The target was a putative Se/S carrier protein-like domain-containing protein from Bacillota, possibly a single domain of it. The binder was a nanobody, numbered here sequentially along its chain. Every structure and outcome described was predicted by computation, not measured.

Target sequence: MEHYFLFAFDSPHAAISAQRLLSGCGAVVMPTLRSITASCGMSLRLRDEAIEQAKAIMRASGISPALYRLYRVEQEGKETRCNLVEF

Starting nanobody: QVQLVESGGGLVQPGGSLRLSCAASGSTSNILLMGWYRQAPGEQRESVASMDDDGLAFYADSVKGRFTISRDNAKNTVALQMNSLKPEDTAVYYCHAIVLAGGKNNLYWGQGTQVTVSS

The two are predicted to dock like this:
């Protein structure tokens, strides 16, 4: 996998609610990457084919945009690069 | 597959109260979230309040402390108690729901109910 998408959170409640709301998008729980500044250690990984649906669900959820961010994560071997995605 | 019907809108003076209600019918076995959006003339639609099926609520900063969302999962209804209303709360209020059906998240909207806050 050359890249994936990752939601990171600043609230455990936001993370738990997002996990439930994105269950139909194939969201996978993973530890928040060390290179990402976030107060919650739980992140949600999405594949390319699901990201537009996941964005729509998050916008409709009412969860404060201040409580989460979306990253595009690129991996080459052991190196990881995270780019913020604005939506 | 899911129909949302709002009620309770109307005309009220500044400082007054209204209670909005929304009922969901149809394929309602797994409603993950119900909530309210509003849109004033010439403005973009904004989230007001929402509640998931565990009772966790989210509020816009502009309504915190004045509006209270509640949900009855047995009746598939959501309500919005709006207190201390201000002219800037004037908008069409839309009910919405996120429903998990057939392994997919489905998003539904009501037709809206007008709330007018004016002297």
């Amino acid at each position: 996998m050359e890249h994936y998408f990752l939601f990171a959170f600043d609230s455990p409640h936001a993370a738990i609610s997002a996990q439930r709301l994105l269950s139909g998008c194939g969201a996978v729980v993973m530890p928040t990457l060390r290179s990402i500044t976030a107060s919650c250690g739980m992140s949600l990984r999405l594949r390319d084919e699901a990201i537009e649906q996941a964005k729509a669900i998050m916008r409709a959820s009412g969860i404060s945009p201040a409580l989460y961010r979306l990253y595009r994560v690129e991996q080459e071997g052991k190196e990881t690069r995270c780019n913020l995605v604005e939506f | 597959q899911v129909q949302l019907v709002e009620s309770g809108g109307g005309l009220v003076q500044p400082g007054g109260s209204l209670r909005l209600s929304c009922a969901a019918s149809g394929s309602t076995s797994n409603i993950l979230l119900m909530g309210w959006y509003r849109q004033a003339p010439g403005e973009q639609r904004e989230s007001v309040a929402s509640m998931d099926d565990d009772g966790l609520a989210f509020y816009a900063d502009s309504v915190k402390g004045r509006f209270t969302i509640s949900r009855d999962n047995a009746k598939n209804t959501v309500a919005l108690q709006m207190n201390s209303l201000k002219p800037e709360d004037t908008a069409v209020y839309y009910c919405h729901a996120i429903v998990l059906a057939g392994g997919k998240n489905n998003l539904y909207w009501g037709q809206g109910t007008q709330v007018t806050v004016s002297s």

The site was largely helical. One stretch of the target presented His13, Ser17, Arg20, Leu21, Gly24 and Cys25, while another ran from Gln53 through Ile57, Ala60 and Ser61 into a loop at Gly62 and Ile63.

In the starting model, the nanobody's CDR1 leucines, Leu32 and Leu33, rested on target Leu21. CDR2 formed salt bridges to target Arg20, and CDR3 covered target Ile57 and Ala60. Each round made replacements in the parent sequence, the best nanobody up to that point.

## Round 1

With glutamate in place of Asp53 and serine in place of Leu56, both in CDR2, predicted binding worsened sharply. In the parent, Asp53 paired with target Arg20 and Leu56 lay against target His13. The variant could not be placed reliably, and neither the longer acid nor the lost hydrophobic bulk could be singled out.

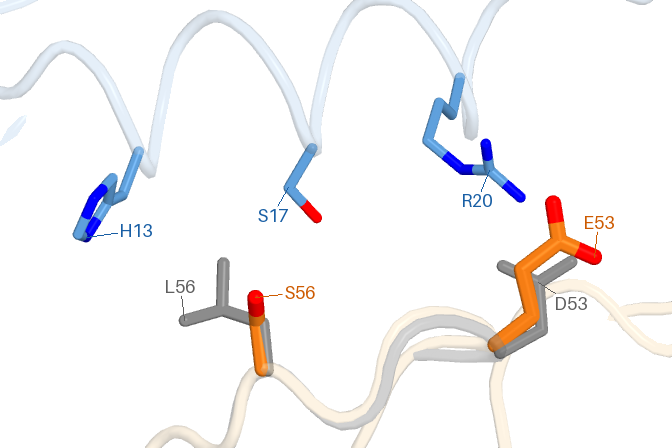
Glu53 and Ser56 overlaid on the parent's pose near target His13, Ser17 and Arg20, with old side chains gray, new ones orange and target residues blue. Throughout, dashed lines are the polar contacts of just the one model drawn; a bond that most other predictions lack is treated as absent in the text.

## Round 2

The predicted effect of valine in place of Ile98, in CDR3, was detrimental. Isoleucine had touched target Ile57 and Ala60, whereas the variant found no convincing orientation. One carbon shorter, valine probably filled this nonpolar patch less well.

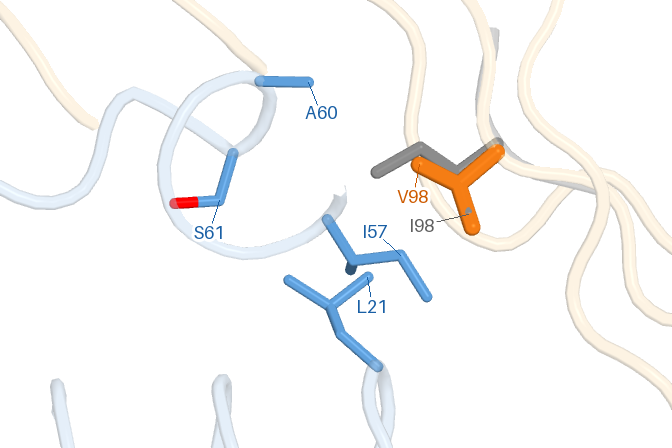
Valine at position 98, with target Leu21, Ile57, Ala60 and Ser61.

## Round 3

Isoleucine in place of Leu56 conferred improved predicted binding and was carried forward. Position 56 lost steady contact with target His13, but the binder's Asp52 gained a hydrogen bond to target Ser17, and its Leu107 reached target Ala56 and Ile57. The benefit may have been indirect, through a small reseating of the nanobody.

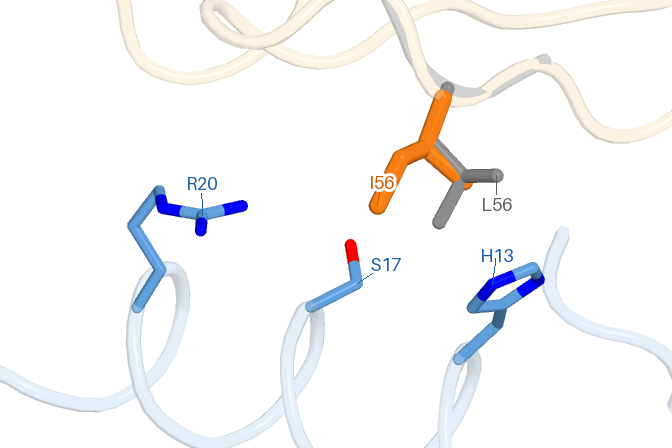
Isoleucine at position 56, with target His13, Ser17 and Arg20.

## Round 4

With asparagine in place of Asp52, tyrosine in place of Phe58, serine in place of Asn105 and threonine in place of Asn106, predicted binding was roughly preserved. The parent stayed.

In CDR2, Asn52 gave up aspartate's bonds to target Ser17 and Arg20, while Tyr58 acquired a hydrogen bond to Ser17. In CDR3, Ser105 retained backbone partners at target Leu21 and Gly24 but lost Cys25 and Ile57, and Thr106 only grazed target Gln53. Gains and losses may have cancelled.

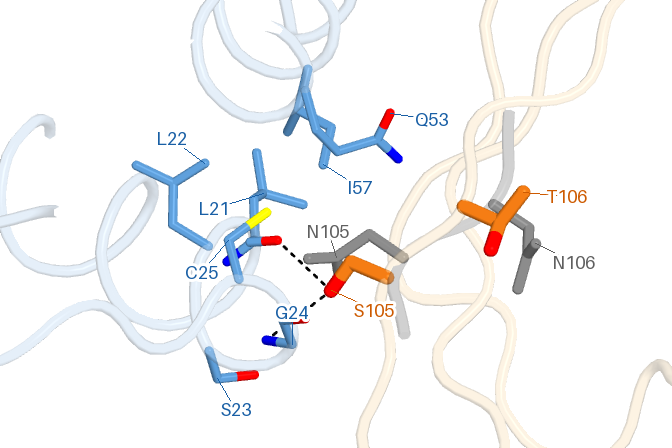
Ser105 and Thr106, with target Leu21, Gly24, Cys25, Gln53 and Ile57.

## Round 5

Predicted binding with leucine in place of Asp52 and serine in place of Asn105 surpassed that of the parent sequence, and both were kept. Leu52 traded polar bonds to target Ser17 and Arg20 for packing against target Leu21. Ser105 still bonded to the backbone of Leu21, though not to target Gly24 or Cys25. Covering the target's leucine plausibly helped, but neither replacement was tested alone.

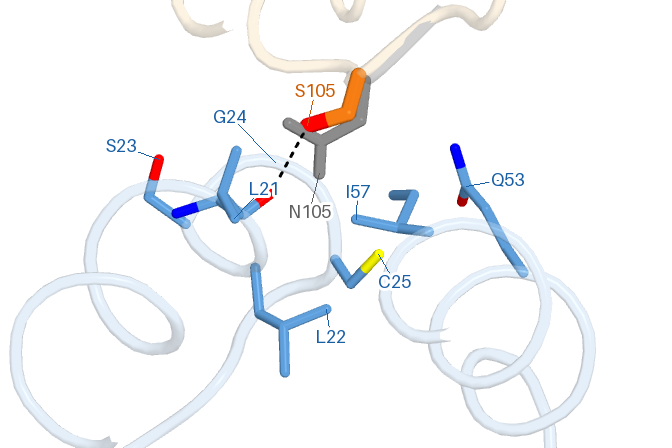
Serine at position 105, with target Leu21, Gly24, Gln53 and Ile57.

## Round 6

Isoleucine in place of Leu52, together with tyrosine in place of Leu107, shifted predicted binding very unfavorably. Ile52 spread from target Leu21 to Ser17 and Arg20. In CDR3, Tyr107 kept leucine's contact with target Ala56 and added packing and a hydrogen bond at Ile57. Although the binder's Phe58 left target Gly62 and its Ile98 left Leu21, the contacts did not explain so large a decline.

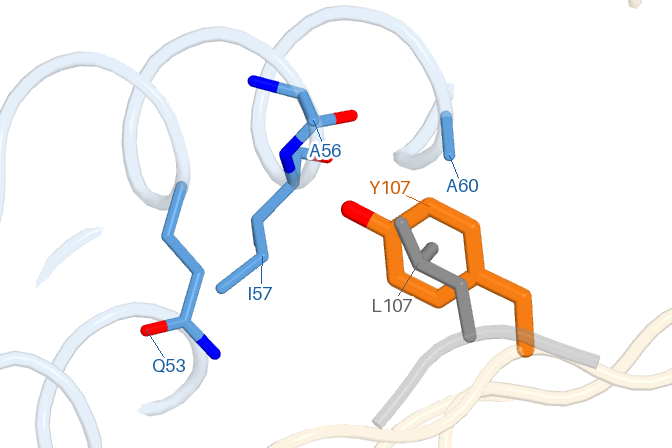
Tyrosine at position 107, with target Gln53, Ala56, Ile57 and Ala60.

## Round 7

With isoleucine in place of Leu33 and phenylalanine in place of Leu107, modelled binding worsened greatly. Position 33 still met target Leu21 and Ser61, and Phe107 extended from target Ala56 to Ile57 and Ala60. The binder's Ser105 lost its backbone hydrogen bond to target Gln53. An aromatic ring at 107 might have sat awkwardly against this helix, although both trials of one involved a second replacement.

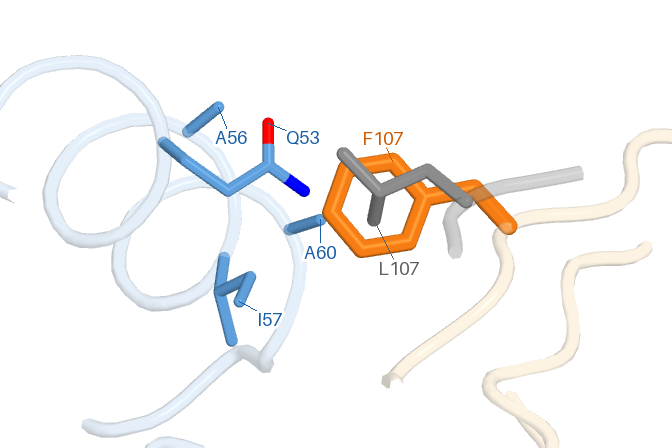
Phenylalanine at position 107, with target Gln53, Ala56, Ile57 and Ala60.

## Round 8

The computed effect of glutamine in place of Asp54 and tyrosine in place of Phe58 was favorable, and this variant became the parent. Gln54 lay against target Arg20 instead of forming a salt bridge, and the binder's Asn30 gained a hydrogen bond to that arginine. Tyr58 preserved the ring's packing on target Ser17, Gly62 and Ile63, adding hydrogen bonds to Ser17 and the His13 backbone. Its hydroxyl seemed well suited to this polar edge, though the gain belonged to the pair.

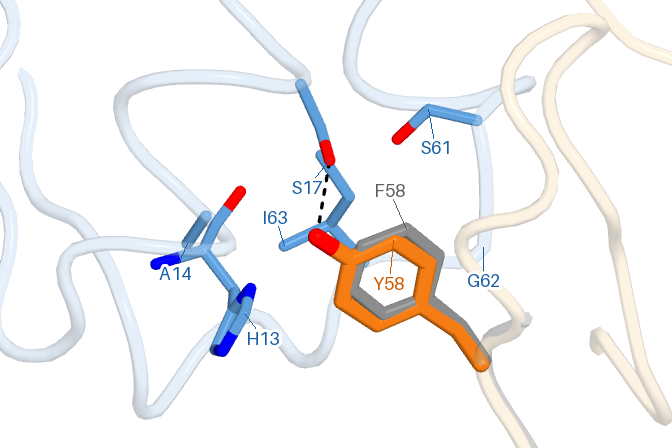
Tyrosine at position 58, with target His13, Ser17, Gly62 and Ile63.

## Round 9

Tyrosine in place of Ala101, arginine in place of Gly102, serine in place of Gly103 and aspartate in place of Ser105 together conferred improved predicted binding. All four CDR3 replacements were retained.

Where alanine had made no lasting contact, Tyr101 settled against target Cys25 and Gln53. The other three had no steady partner, so position 105 relinquished target Gln53 and Ile57. Elsewhere, the binder's Ile56 regained target His13, Ile98 regained Ile57, and framework Tyr37 bonded to the Ala60 backbone. The new ring was a plausible contributor, but was not introduced alone.

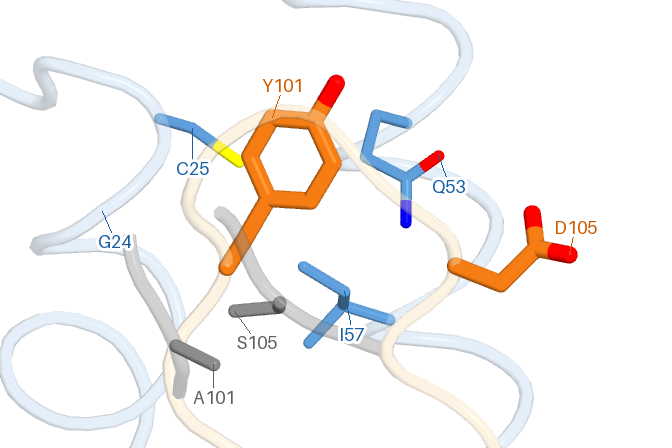
Tyr101 and Asp105 near target Gly24, Cys25, Gln53 and Ile57, with the old binder overlaid on the new pose.

## Round 10

With leucine in place of Ser50 and isoleucine in place of Tyr101, predicted binding was severely impaired. Ser50, in CDR2, had bonded to the backbone of target Ser61, which a leucine side chain cannot do, and the ring against target Cys25 and Gln53 was also gone. No dependable pose emerged, and either loss might have been responsible.

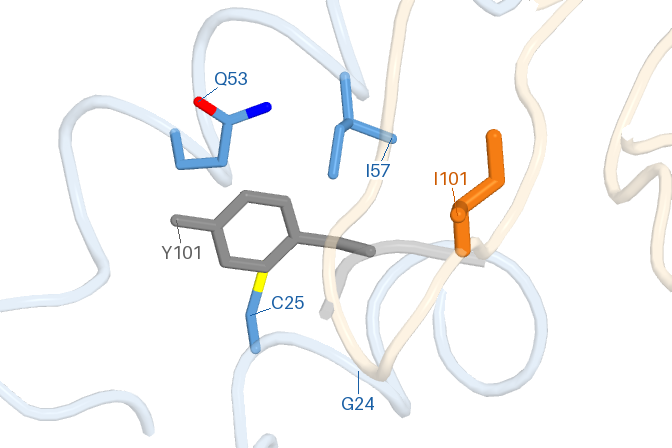
Isoleucine at position 101, overlaid on the parent's pose near target Gly24, Cys25, Gln53 and Ile57.

## Round 11

Predicted binding with methionine in place of Ser50, tyrosine in place of Gln54, valine in place of Tyr101 and glycine in place of Leu107 trailed far behind that of the parent sequence. The original residues had engaged target Ser61, Arg20, Cys25 and Gln53, and the patch around Ile57. The variant's position was uncertain, so blame could not be apportioned.

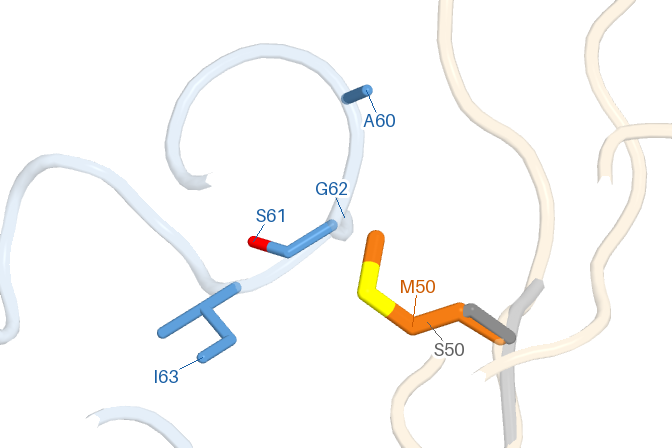
Methionine at position 50, overlaid on the parent's pose near target Ala60, Ser61, Gly62 and Ile63.

## Round 12

Phenylalanine in place of Asn106 shifted modelled binding strongly for the worse. In this parent, Asn106 had come to hydrogen-bond with target Gln53 and touch Ile57. The variant lacked a credible pose, perhaps because the ring added bulk and could not supply that bond.

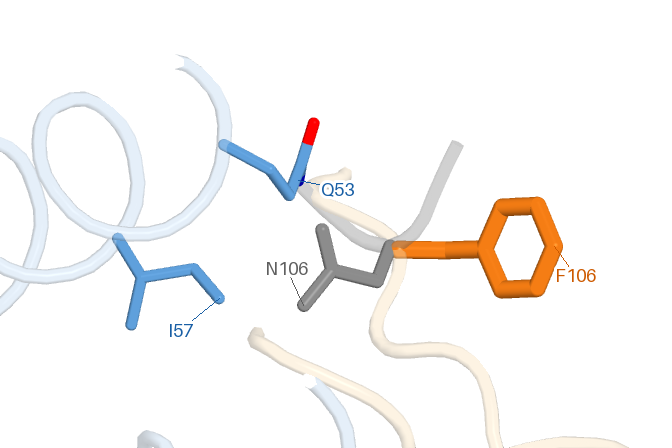
Phenylalanine at position 106, overlaid on the parent's pose near target Gln53 and Ile57.

## Round 13

With tyrosine in place of Leu33, proline in place of Asp53, tyrosine in place of Asn106 and aspartate in place of Leu107, predicted binding worsened markedly. The replacements enlarged a side chain against target Leu21, removed the acid paired with Arg20 and the amide bonded to Gln53, and introduced charge beside Ala56, Ile57 and Ala60. Any might have mattered, as no trustworthy arrangement was found.

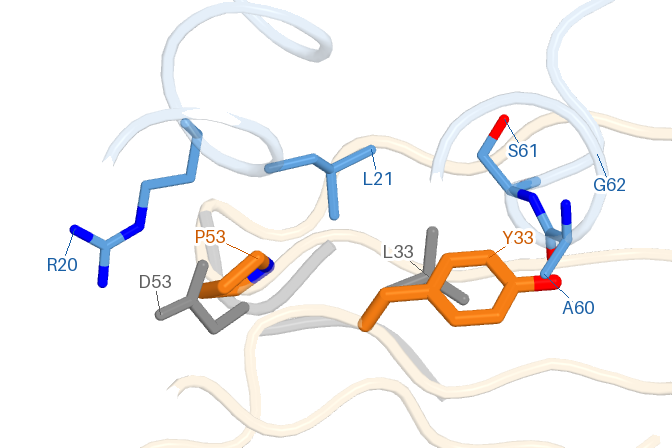
Tyr33 and Pro53, overlaid on the parent's pose near target Arg20, Leu21 and Ser61.

## Round 14

The predicted effect of aspartate in place of Tyr58 was highly detrimental. Tyrosine had bonded to target His13 and Ser17 and packed against Ile63, whereas aspartate merely brushed Ser17, Gly62 and Ile63. A short, charged side chain apparently could not cover the surface that both phenylalanine and tyrosine had occupied.

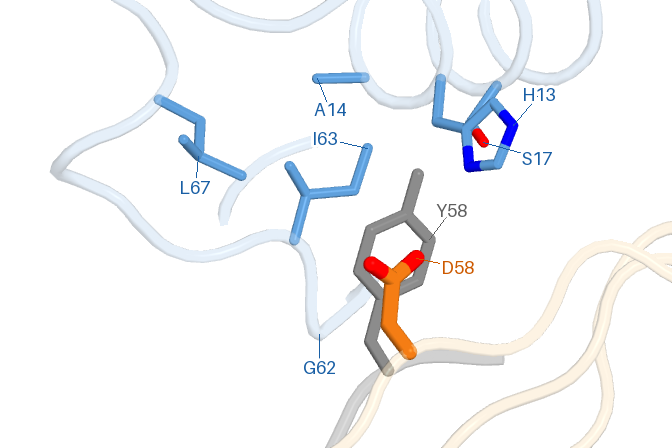
Aspartate at position 58, with target His13, Ser17, Gly62 and Ile63.

## Round 15

Isoleucine in place of Leu52 and leucine in place of Tyr101 conferred greatly diminished predicted binding. Ile52 kept target Ser17 and Leu21 but lost Arg20. Leu101 left target Cys25 and Gln53 and scarcely reached Gly24. New contacts from the binder's Arg102 and Ser103 evidently did not compensate.

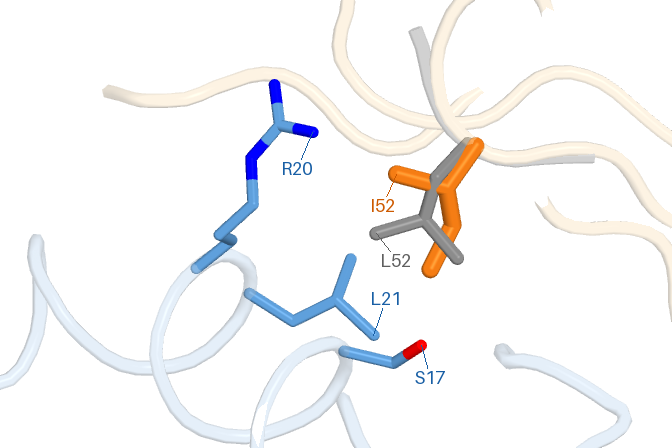
Isoleucine at position 52, with target Ser17, Arg20 and Leu21.

## Round 16

With arginine in place of Tyr101, predicted binding was impaired. Arginine abandoned target Cys25 and Gln53 and only skimmed Gly24. This single replacement suggested that the flat ring supplied packing that a flexible, charged chain could not.

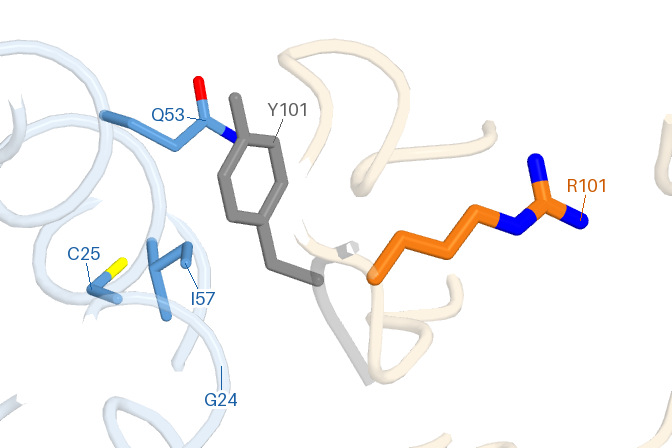
Arginine at position 101, with target Gly24, Cys25, Gln53 and Ile57.

## The resulting design

The best design came from round 9. It carried Leu52, Gln54, Ile56, Tyr58, Tyr101, Arg102, Ser103 and Asp105, had a confidently modelled interface, and was predicted to bind far better than the starting nanobody.

Final nanobody: QVQLVESGGGLVQPGGSLRLSCAASGSTSNILLMGWYRQAPGEQRESVASMLDQGIAYYADSVKGRFTISRDNAKNTVALQMNSLKPEDTAVYYCHAIVLYRSKDNLYWGQGTQVTVSS

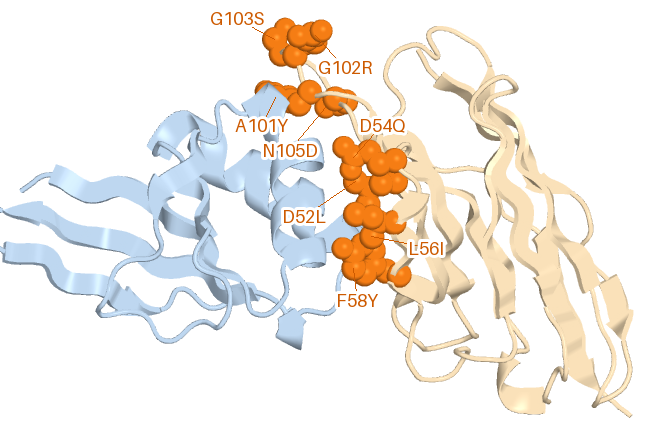
The final complex, with the target pale blue, the binder pale orange and side chains differing from the start as orange spheres.

The predictions favored aliphatic cover of the target's nonpolar center: binder Leu32, Leu33 and Leu52 around target Leu21, and Ile98 and Leu107 over target Ile57 and Ala60. Binder tyrosines flanked this center, Tyr58 by target His13, Ser17 and Ile63, and Tyr101 by target Cys25 and Gln53. Isoleucine was preferred to leucine at binder position 56.

Polar anchors completed the modelled interface. Binder Asp53 paired with target Arg20, Asn106 bonded to target Gln53, and Tyr37, Ser50 and His96 held the target backbone from Arg59 to Ser61. Acids at binder positions 52 and 54 were dispensable.

The predictions argued most directly against valine at binder position 98, aspartate at 58, arginine at 101 and phenylalanine at 106. Large hydrophobic residues at 50, isoleucine at 52, aliphatic replacements of Tyr101 and aromatic rings at 107 were also disfavored, though only in combination with other changes.